# A nanobody against a bacterial 8-oxo-dGTP diphosphatase

The target was a bacterial 8-oxo-dGTP diphosphatase, an enzyme that hydrolyzes an oxidized nucleotide before it can enter DNA.

Target sequence: MKKVEVVAAILMHNDEILCAQRAENKLEYISKKFEFPGGKIEAGETHQEALKRELQEELDINPEINELYLTVVHQYPDFELTMHSFVCKMPNRKITLKEHISYVWLKKEDFLELDWAAADLPIVYKMMQDE

Starting nanobody: QVQLVESGGGLVQAGGSLRLSCAASGSIYEIISMGWYRQAPGKQREVVATSTSGGKNSYADSVKGRFTISRDNDKNTVDLQMNNLKPEDTADYYCRAILRTDPVQWEIYWGQGTQVTVSS

The two are predicted to dock like this:
């Protein structure tokens, strides 16, 4: 069983959160789904180092990485994903997409109008339940 | 450039029915969600029903079983069939859409509203 460990950013500005849409992929279960931005942890990186690198590469931003929010273990058909999500407070909503095809800033009550990747849903549900 | 225009509001007796319609027009690349919100005098705006492009419909508890949302993706319209209306359904009803006018950024758009008055 292939295992992948990733970090993800819950990018917040006031009460809105960045939701980014993945590009088309041959794996249907992630193709064009919405997600919290992030990526694989590379050898020798801390979670914070990996997340800072991924955010610079994907969105051209360098926010402060705040607290761990939720770790999700999700079984996809082809691999097991462990995802560590972190709160990242933004001074503004300025981003530059380099890999994702689209994005939206939404309040948490609007999250279920998007088609989320399955591994991201536990984070979505937790945020909608939290005050 | 993008406009959401509501129609179908009016005065109706309790127990009656109304059908609201909203049409989105302008330079629209894609609509991911359309829905209806309402605001009664002196109250905050609240969600009534939403419908996603994937066909997922959602309803406020107060309207379940009485209201039905439907979309026509070819016409970029969303309708709200309101049956068994009650005086507490009296409000301004607003169409809302999550859509994009370019390939990249989704945004929320609102209509100007249509008034529904349900008399007892």
């Amino acid at each position: 069983m292939k295992k992948v460990e990733v970090v993800a950013a819950i990018l917040m500005h006031n009460d809105e959160i960045l939701c980014a849409q993945r590009a088309e992929n041959k794996l249907e279960y992630i193709s064009k789904k919405f997600e919290f931005p992030g990526g694989k942890i590379e050898a020798g990186e801390t979670h914070q180092e990996a997340l800072k690198r991924e955010l610079q590469e994907e969105l051209d931003i360098n926010p402060e990485i705040n607290e761990l929010y939720l770790t999700v273990v999700h079984q996809y058909p082809d691999f097991e994903l462990t995802m560590h999500s972190f709160v990242c407070k933004m001074p503004n909503r300025k981003i530059t997409l380099k890999e994702h095809i689209s994005y939206v800033w939404l309040k948490k009550e609007d999250f279920l109008e998007l088609d989320w990747a399955a591994a991201d849903l536990p984070i979505v549900y937790k945020m909608m339940q939290d005050e | 450039q993008v406009q959401l225009v509501e129609s179908g509001g009016g005065l109706v007796q309790a127990g009656g029915s109304l059908r609201l319609s909203c049409a989105a027009s302008g330079s629209i690349y894609e609509i991911i969600s359309m829905g209806w919100y309402r605001q009664a005098p002196g109250k905050q705006r609240e969600v009534v029903a939403t419908s996603t492009s994937g066909g997922k419909n959602s309803y406020a508890d107060s309207v379940k079983g009485r209201f039905t949302i439907s979309r026509d993706n070819d016409k970029n319209t969303v309708d709200l069939q309101m049956n068994n209306l009650k005086p507490e359904d009296t409000a301004d009803y607003y169409c809302r859409a999550i859509l994009r006018t370019d390939p990249v950024q989704w945004e929320i758009y609102w209509g100007q509203g249509t008034q529904v008055t349900v008399s007892s």

The site comprised a strand from Ile101 to Leu106, the acidic helical residues Asp110 and Glu113, and neighbors including Phe34, Arg93, Leu97 and Asp115. Both chains are numbered sequentially, without an antibody numbering scheme. All structures and binding outcomes here were computed, and none was measured experimentally.

Initially, the nanobody's CDR3 loop paired its backbone with the target's Tyr103, while side chains from all three CDRs gathered around the target's Glu113. Each step made replacements in the template, the best design up to that point, and was compared with it.

## 1. Position 100

Changing arginine 100 to histidine was predicted to impair binding severely. This CDR3 arginine had only grazed the target's Gln21, Ile101 and Ser102, yet the variant could not be placed reliably. Length or positive charge may have mattered, but such faint contacts do not explain the loss.

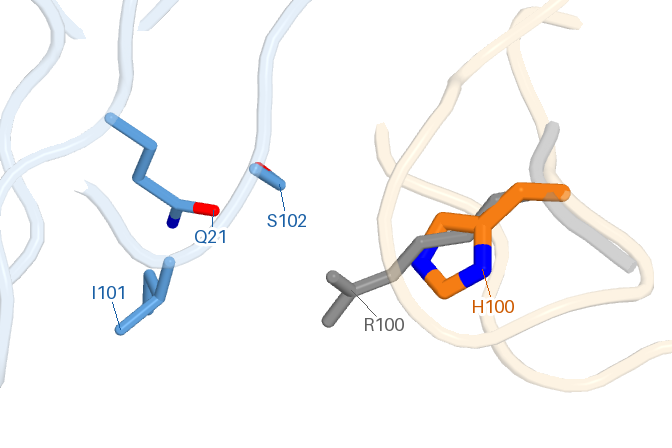
Arginine 100 to histidine near the target's Gln21, Ile101 and Ser102, with the old side chain gray, the new one orange and target residues blue. The close-ups each come from a single predicted structure, whose polar contacts are dashed; the discussion ignores those that don't recur across predictions.

## 2. Position 33

The calculation strongly disfavored serine 33 to tyrosine. The CDR1 serine had nestled against the target's Glu113 and hydrogen-bonded to it. With tyrosine, no dependable complex emerged, probably because the ring was too large for that space.

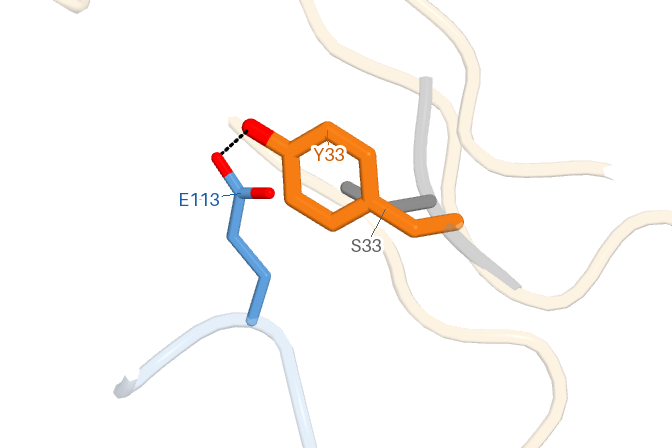
Serine 33 to tyrosine beside the target's Glu113.

## 3. Position 104

Valine 104 to leucine left predicted binding essentially unchanged, and the template stood. Leucine gave up this CDR3 valine's packing against the target's Leu97 and Tyr103 but retained the backbone hydrogen bond to Tyr103. The main chain apparently mattered more than the exact side-chain fit.

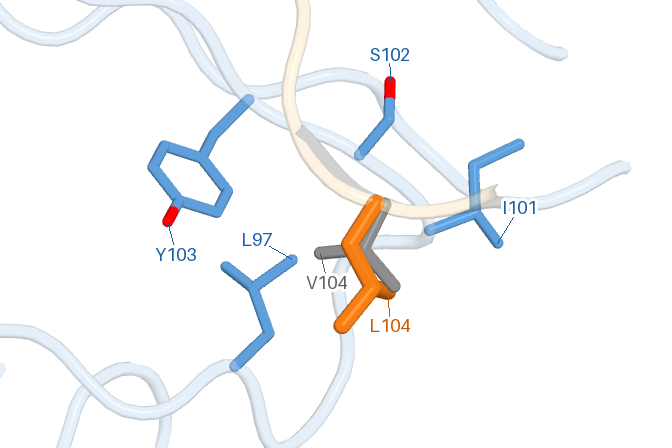
Valine 104 to leucine near the target's Leu97 and Tyr103.

## 4. Positions 105 and 106

Together, glutamine 105 to glutamate and tryptophan 106 to phenylalanine were predicted to improve binding, and both entered the template. Glutamate preserved the hydrogen bond and packing with the target's Tyr103, and its negative charge added a salt bridge to Arg93.

Like tryptophan, phenylalanine lay against the target's Phe34 and Val104 and kept the backbone bond to Tyr103. It lost the packing on Tyr103 and rested against Ser102 instead of hydrogen-bonding to it. The salt bridge was a plausible source of the gain, but neither replacement was tried alone.

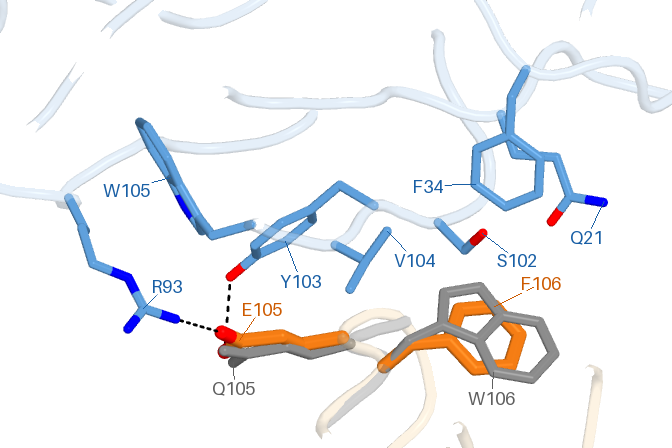
Glutamine 105 to glutamate and tryptophan 106 to phenylalanine among the target's Phe34, Arg93, Ser102, Tyr103 and Val104.

## 5. Position 106

Phenylalanine 106 to lysine was heavily disfavored by the calculation, which found no convincing binding mode. The ring had covered the target's Phe34, Ser102 and Val104, a largely nonpolar patch likely to accommodate a charged amine poorly.

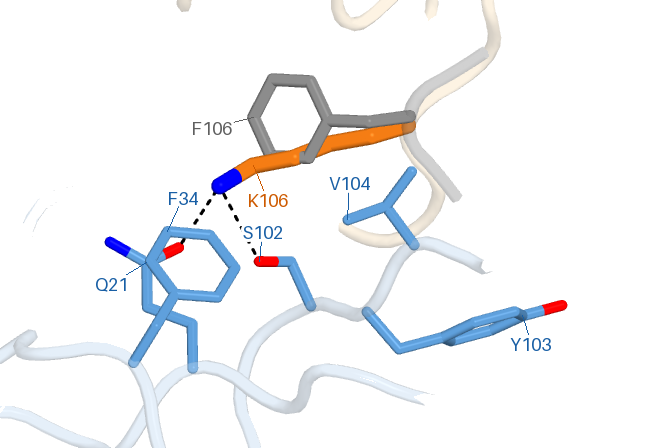
Phenylalanine 106 to lysine near the target's Phe34, Ser102 and Val104.

## 6. Positions 33, 50, 52 and 105

Serine 33 to tyrosine, threonine 50 to glutamate, threonine 52 to histidine and glutamate 105 to threonine were jointly predicted to impair binding greatly. No reliable complex formed. The first three added bulk or like charge around the target's Glu113, and the last removed the partner of its Arg93. Tyr33 alone had been as disruptive, so the others could not be judged.

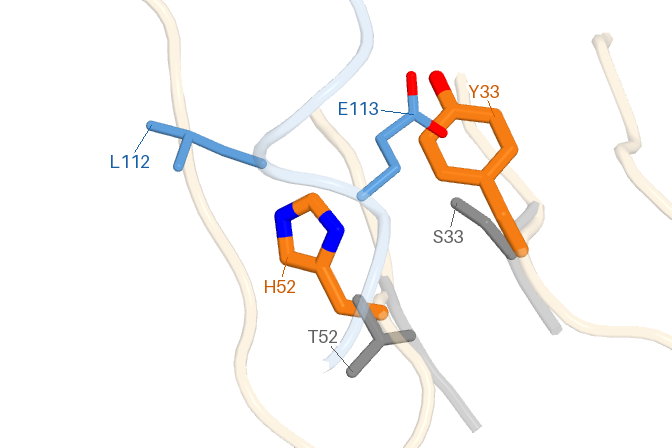
Serine 33 to tyrosine and threonine 52 to histidine near the target's Leu112 and Glu113, with the variant laid onto the earlier design's pose.

## 7. Positions 98 and 104

Combining isoleucine 98 to arginine with valine 104 to isoleucine was strongly disfavored by the calculation. In CDR3, Arg98 still touched the target's Leu106 and exchanged packing on Glu113 for salt bridges to Asp110 and Glu113, while Ile104 only brushed Tyr103.

The nanobody shifted. Its CDR2 gained contacts with the target's Asp115, but its Glu105 lost the Arg93 salt bridge and Tyr103 packing, and its framework Tyr37 lost a hydrogen bond to Glu113. The new ion pairs seemingly could not repay the disturbed fit along the strand.

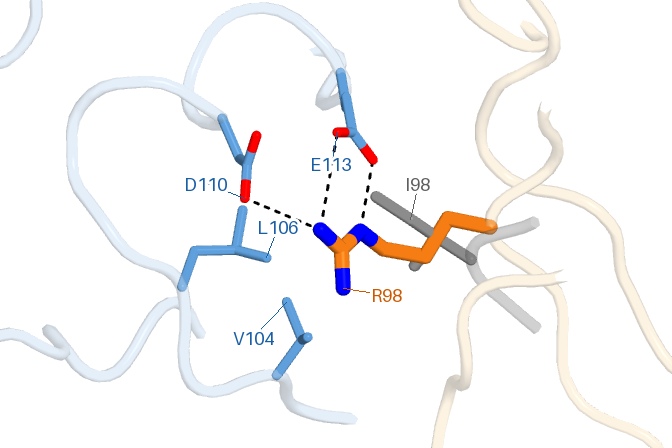
Isoleucine 98 to arginine near the target's Leu106, Asp110 and Glu113.

## 8. Position 54

Glycine 54 to isoleucine was favored by the calculation and joined the template. The CDR2 glycine had made no lasting contact, whereas isoleucine leaned on the target's Asp115. The gain probably came from this added contact surface, which even a charged residue can offer.

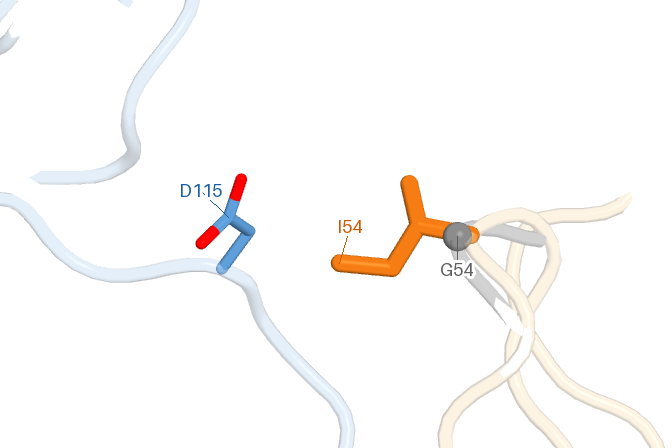
Glycine 54 to isoleucine beside the target's Asp115.

## 9. Positions 32, 104, 106 and 108

Isoleucine 32 to leucine, valine 104 to proline, phenylalanine 106 to methionine and isoleucine 108 to valine were together predicted to impair binding sharply. Leu32 in CDR1 still met the target's Phe34, and Pro104 kept valine's contacts. However, Met106 lost the packing on the target's Ser102, and the shorter Val108 scarcely reached Leu106.

The nanobody's Ser33 and Thr52 also stopped packing against Glu113. Looser packing overall may have outweighed new hydrogen bonds from its Tyr37 to Asp110 and its Arg100 to the Ile101 backbone.

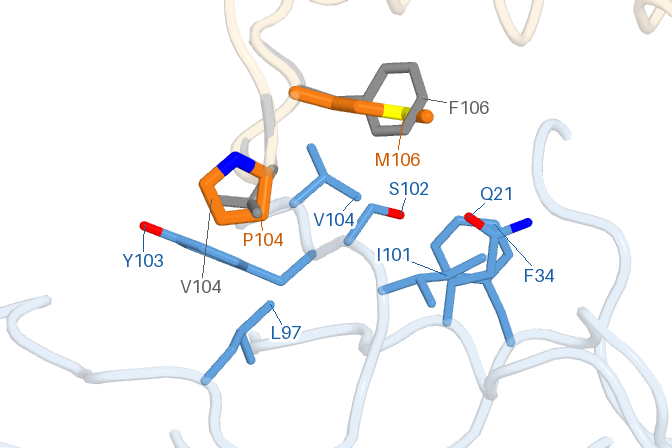
Valine 104 to proline and phenylalanine 106 to methionine near the target's Phe34, Leu97, Ser102, Tyr103 and Val104.

## 10. Positions 96 and 104

The calculation strongly disfavored arginine 96 to glutamine paired with valine 104 to serine, and gave no trustworthy complex. Neutral glutamine could not reproduce the CDR3 arginine's salt bridges to the target's Asp110 and Glu113, and serine offered little nonpolar surface to Leu97 and Tyr103. Charge loss seemed the likelier cause, although it was not isolated.

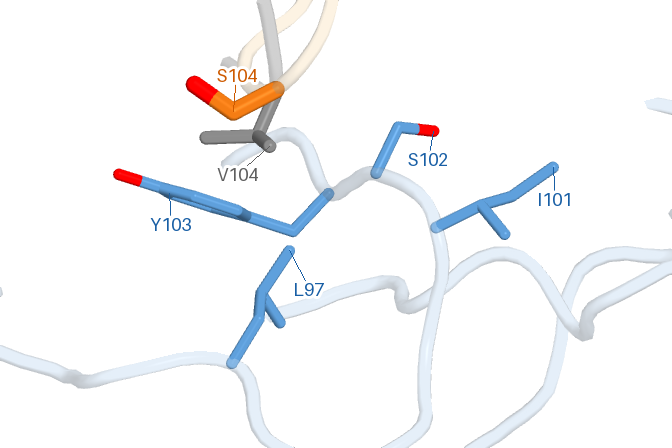
Valine 104 to serine near the target's Leu97 and Tyr103.

## 11. Positions 54, 104, 105 and 107

Isoleucine 54 to aspartate, valine 104 to proline, glutamate 105 to glutamine and glutamate 107 to lysine made little net difference to predicted binding and were not retained. Asp54 put like charge beside the target's Asp115, and Gln105 lost the Arg93 salt bridge while still holding Tyr103. Pro104 kept valine's contacts, and position 107 remained unengaged.

The nanobody's Arg100 gained a hydrogen bond to the target's Ile101 backbone. Whether this offset the apparent setbacks was unclear, but the Arg93 salt bridge appeared dispensable in this combination.

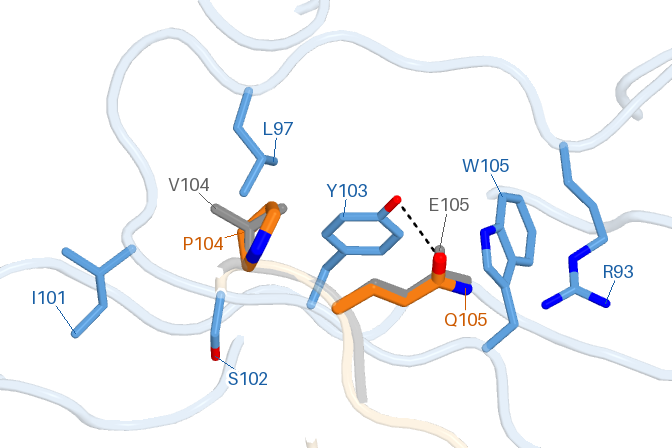
Valine 104 to proline and glutamate 105 to glutamine near the target's Arg93, Leu97 and Tyr103.

## 12. Position 33

Serine 33 to threonine was predicted to impair binding. Threonine still lay against the target's Glu113, but its hydrogen bond went to that residue's backbone. Even an extra methyl group seemed enough to disturb the geometry that serine achieved.

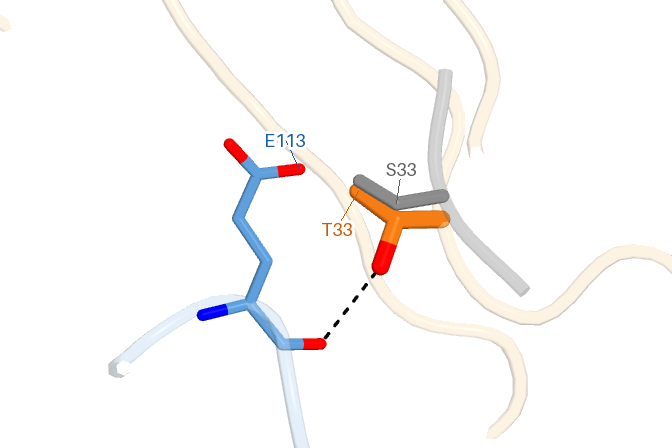
Serine 33 to threonine beside the target's Glu113.

## 13. Position 104

Alone, valine 104 to proline was neutral in the calculation, so the template kept valine. Proline preserved the packing against the target's Leu97 and Tyr103 and the backbone bond to Tyr103, presumably through its carbonyl, since it has no amide hydrogen. The nanobody's Arg100 again bonded to the target's Ile101 backbone, without evident benefit.

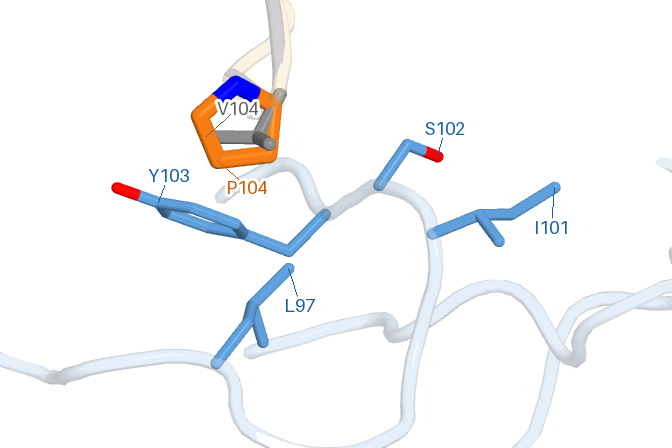
Valine 104 to proline near the target's Leu97, Ile101 and Tyr103.

## 14. Positions 33, 52, 56 and 108

Serine 33 to histidine, threonine 52 to histidine, lysine 56 to aspartate and isoleucine 108 to valine were collectively predicted to impair binding greatly. Both histidines pressed against the target's Glu113. His52 bonded to its backbone, but His33 lacked serine's hydrogen bond. Asp56 in CDR2 lost lysine's faint contact with the target's Leu112, and Val108 again receded from Leu106. The result fitted a preference for small residues around Glu113, without singling out a cause.

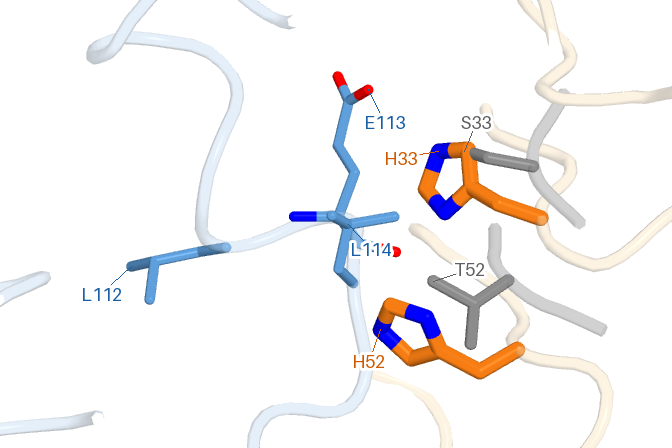
Serine 33 to histidine and threonine 52 to histidine near the target's Leu112, Glu113 and Leu114.

## 15. Position 52

Threonine 52 to lysine was disfavored by the calculation. Lysine maintained this CDR2 position's packing against the target's Glu113 but formed no salt bridge, bonding instead to the Leu112 backbone. A long, flexible side chain may have cost more to hold in place than that bond returned.

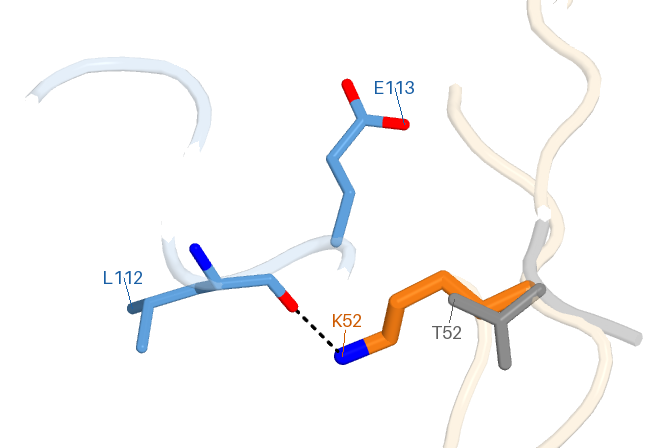
Threonine 52 to lysine near the target's Leu112 and Glu113.

## 16. Positions 32, 96, 104 and 106

Isoleucine 32 to threonine, arginine 96 to serine, valine 104 to serine and phenylalanine 106 to tyrosine were together predicted to impair binding severely. The variant found no credible position on the target. It had lost the charge facing the target's Asp110 and Glu113, and added hydroxyls where nonpolar groups had met Phe34, Leu97 and Val104. Any of these could have contributed.

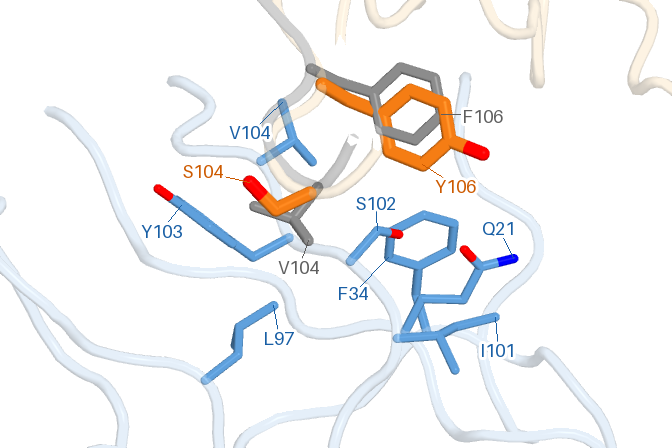
Valine 104 to serine and phenylalanine 106 to tyrosine near the target's Phe34, Leu97, Tyr103 and Val104.

## 17. Positions 99, 100, 101 and 104

Leucine 99 to isoleucine, arginine 100 to lysine, threonine 101 to glycine and valine 104 to proline were jointly favored by the calculation, and all were adopted. Lys100 hydrogen-bonded to the target's Ser102, whereas the template's arginine had made no stable contact. The nanobody's Tyr37 gained a bond to the target's Asp110, and Pro104 kept valine's contacts.

Positions 99 and 101 had no persistent contacts before or after, though they may have altered the shape of CDR3. Proline alone had been neutral, so the gain presumably required at least one of the other replacements.

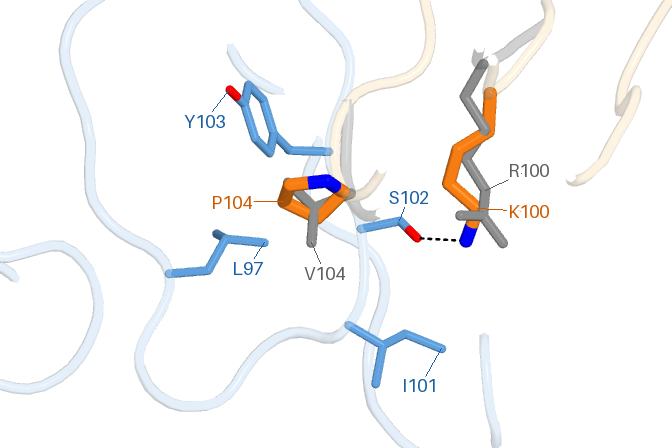
Arginine 100 to lysine and valine 104 to proline near the target's Leu97, Ser102 and Tyr103.

## The resulting design

The best design came from step 17 and also carried the replacements of steps 4 and 8. It was predicted to bind far better than the starting nanobody, with a confidently modelled interface.

Final nanobody: QVQLVESGGGLVQAGGSLRLSCAASGSIYEIISMGWYRQAPGKQREVVATSTSIGKNSYADSVKGRFTISRDNDKNTVDLQMNNLKPEDTADYYCRAIIKGDPPEFEIYWGQGTQVTVSS

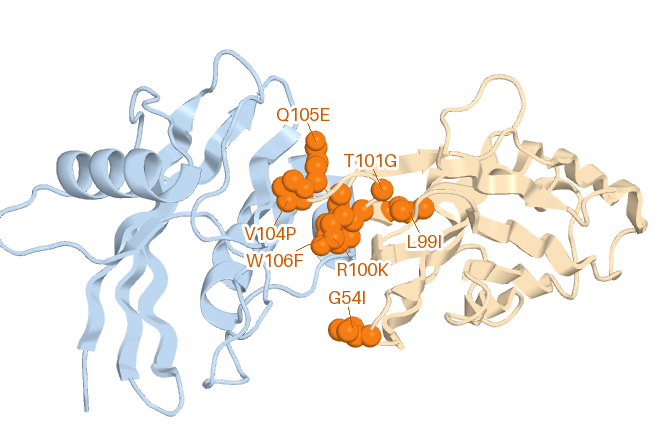
The final complex, with the target pale blue, the nanobody pale orange and side chains that differ from the start as orange spheres.

## What the predictions favor

Along the target's strand, the predictions favored backbone pairing of nanobody positions 104 and 106 with Tyr103. Valine, leucine and proline served about equally at 104. Position 106 suited a nonpolar aromatic ring over the target's Phe34 and Val104, and lysine there was strongly disfavored. Glu105 facing the target's Arg93 and Lys100 facing its Ser102 each arrived in a favored group, while histidine at 100 fared badly.

At the acidic helix, the favored arrangement had the nanobody's Arg96 bridging Asp110 and Glu113, with compact Ser33 and Thr52 close by. Isoleucines at 32, 54, 98 and 108 supplied packing against the target's Phe34, Asp115, Glu113 and Leu106, respectively, although only Ile54 was tested alone.

The calculations argued against enlarging positions 33 and 52 and, from combined replacements only, against removing Arg96 or shortening Ile108. Variants with extra positive charge at 52 or 98 were also disfavored, suggesting that an added salt bridge or hydrogen bond is worthwhile only when it preserves the surrounding fit.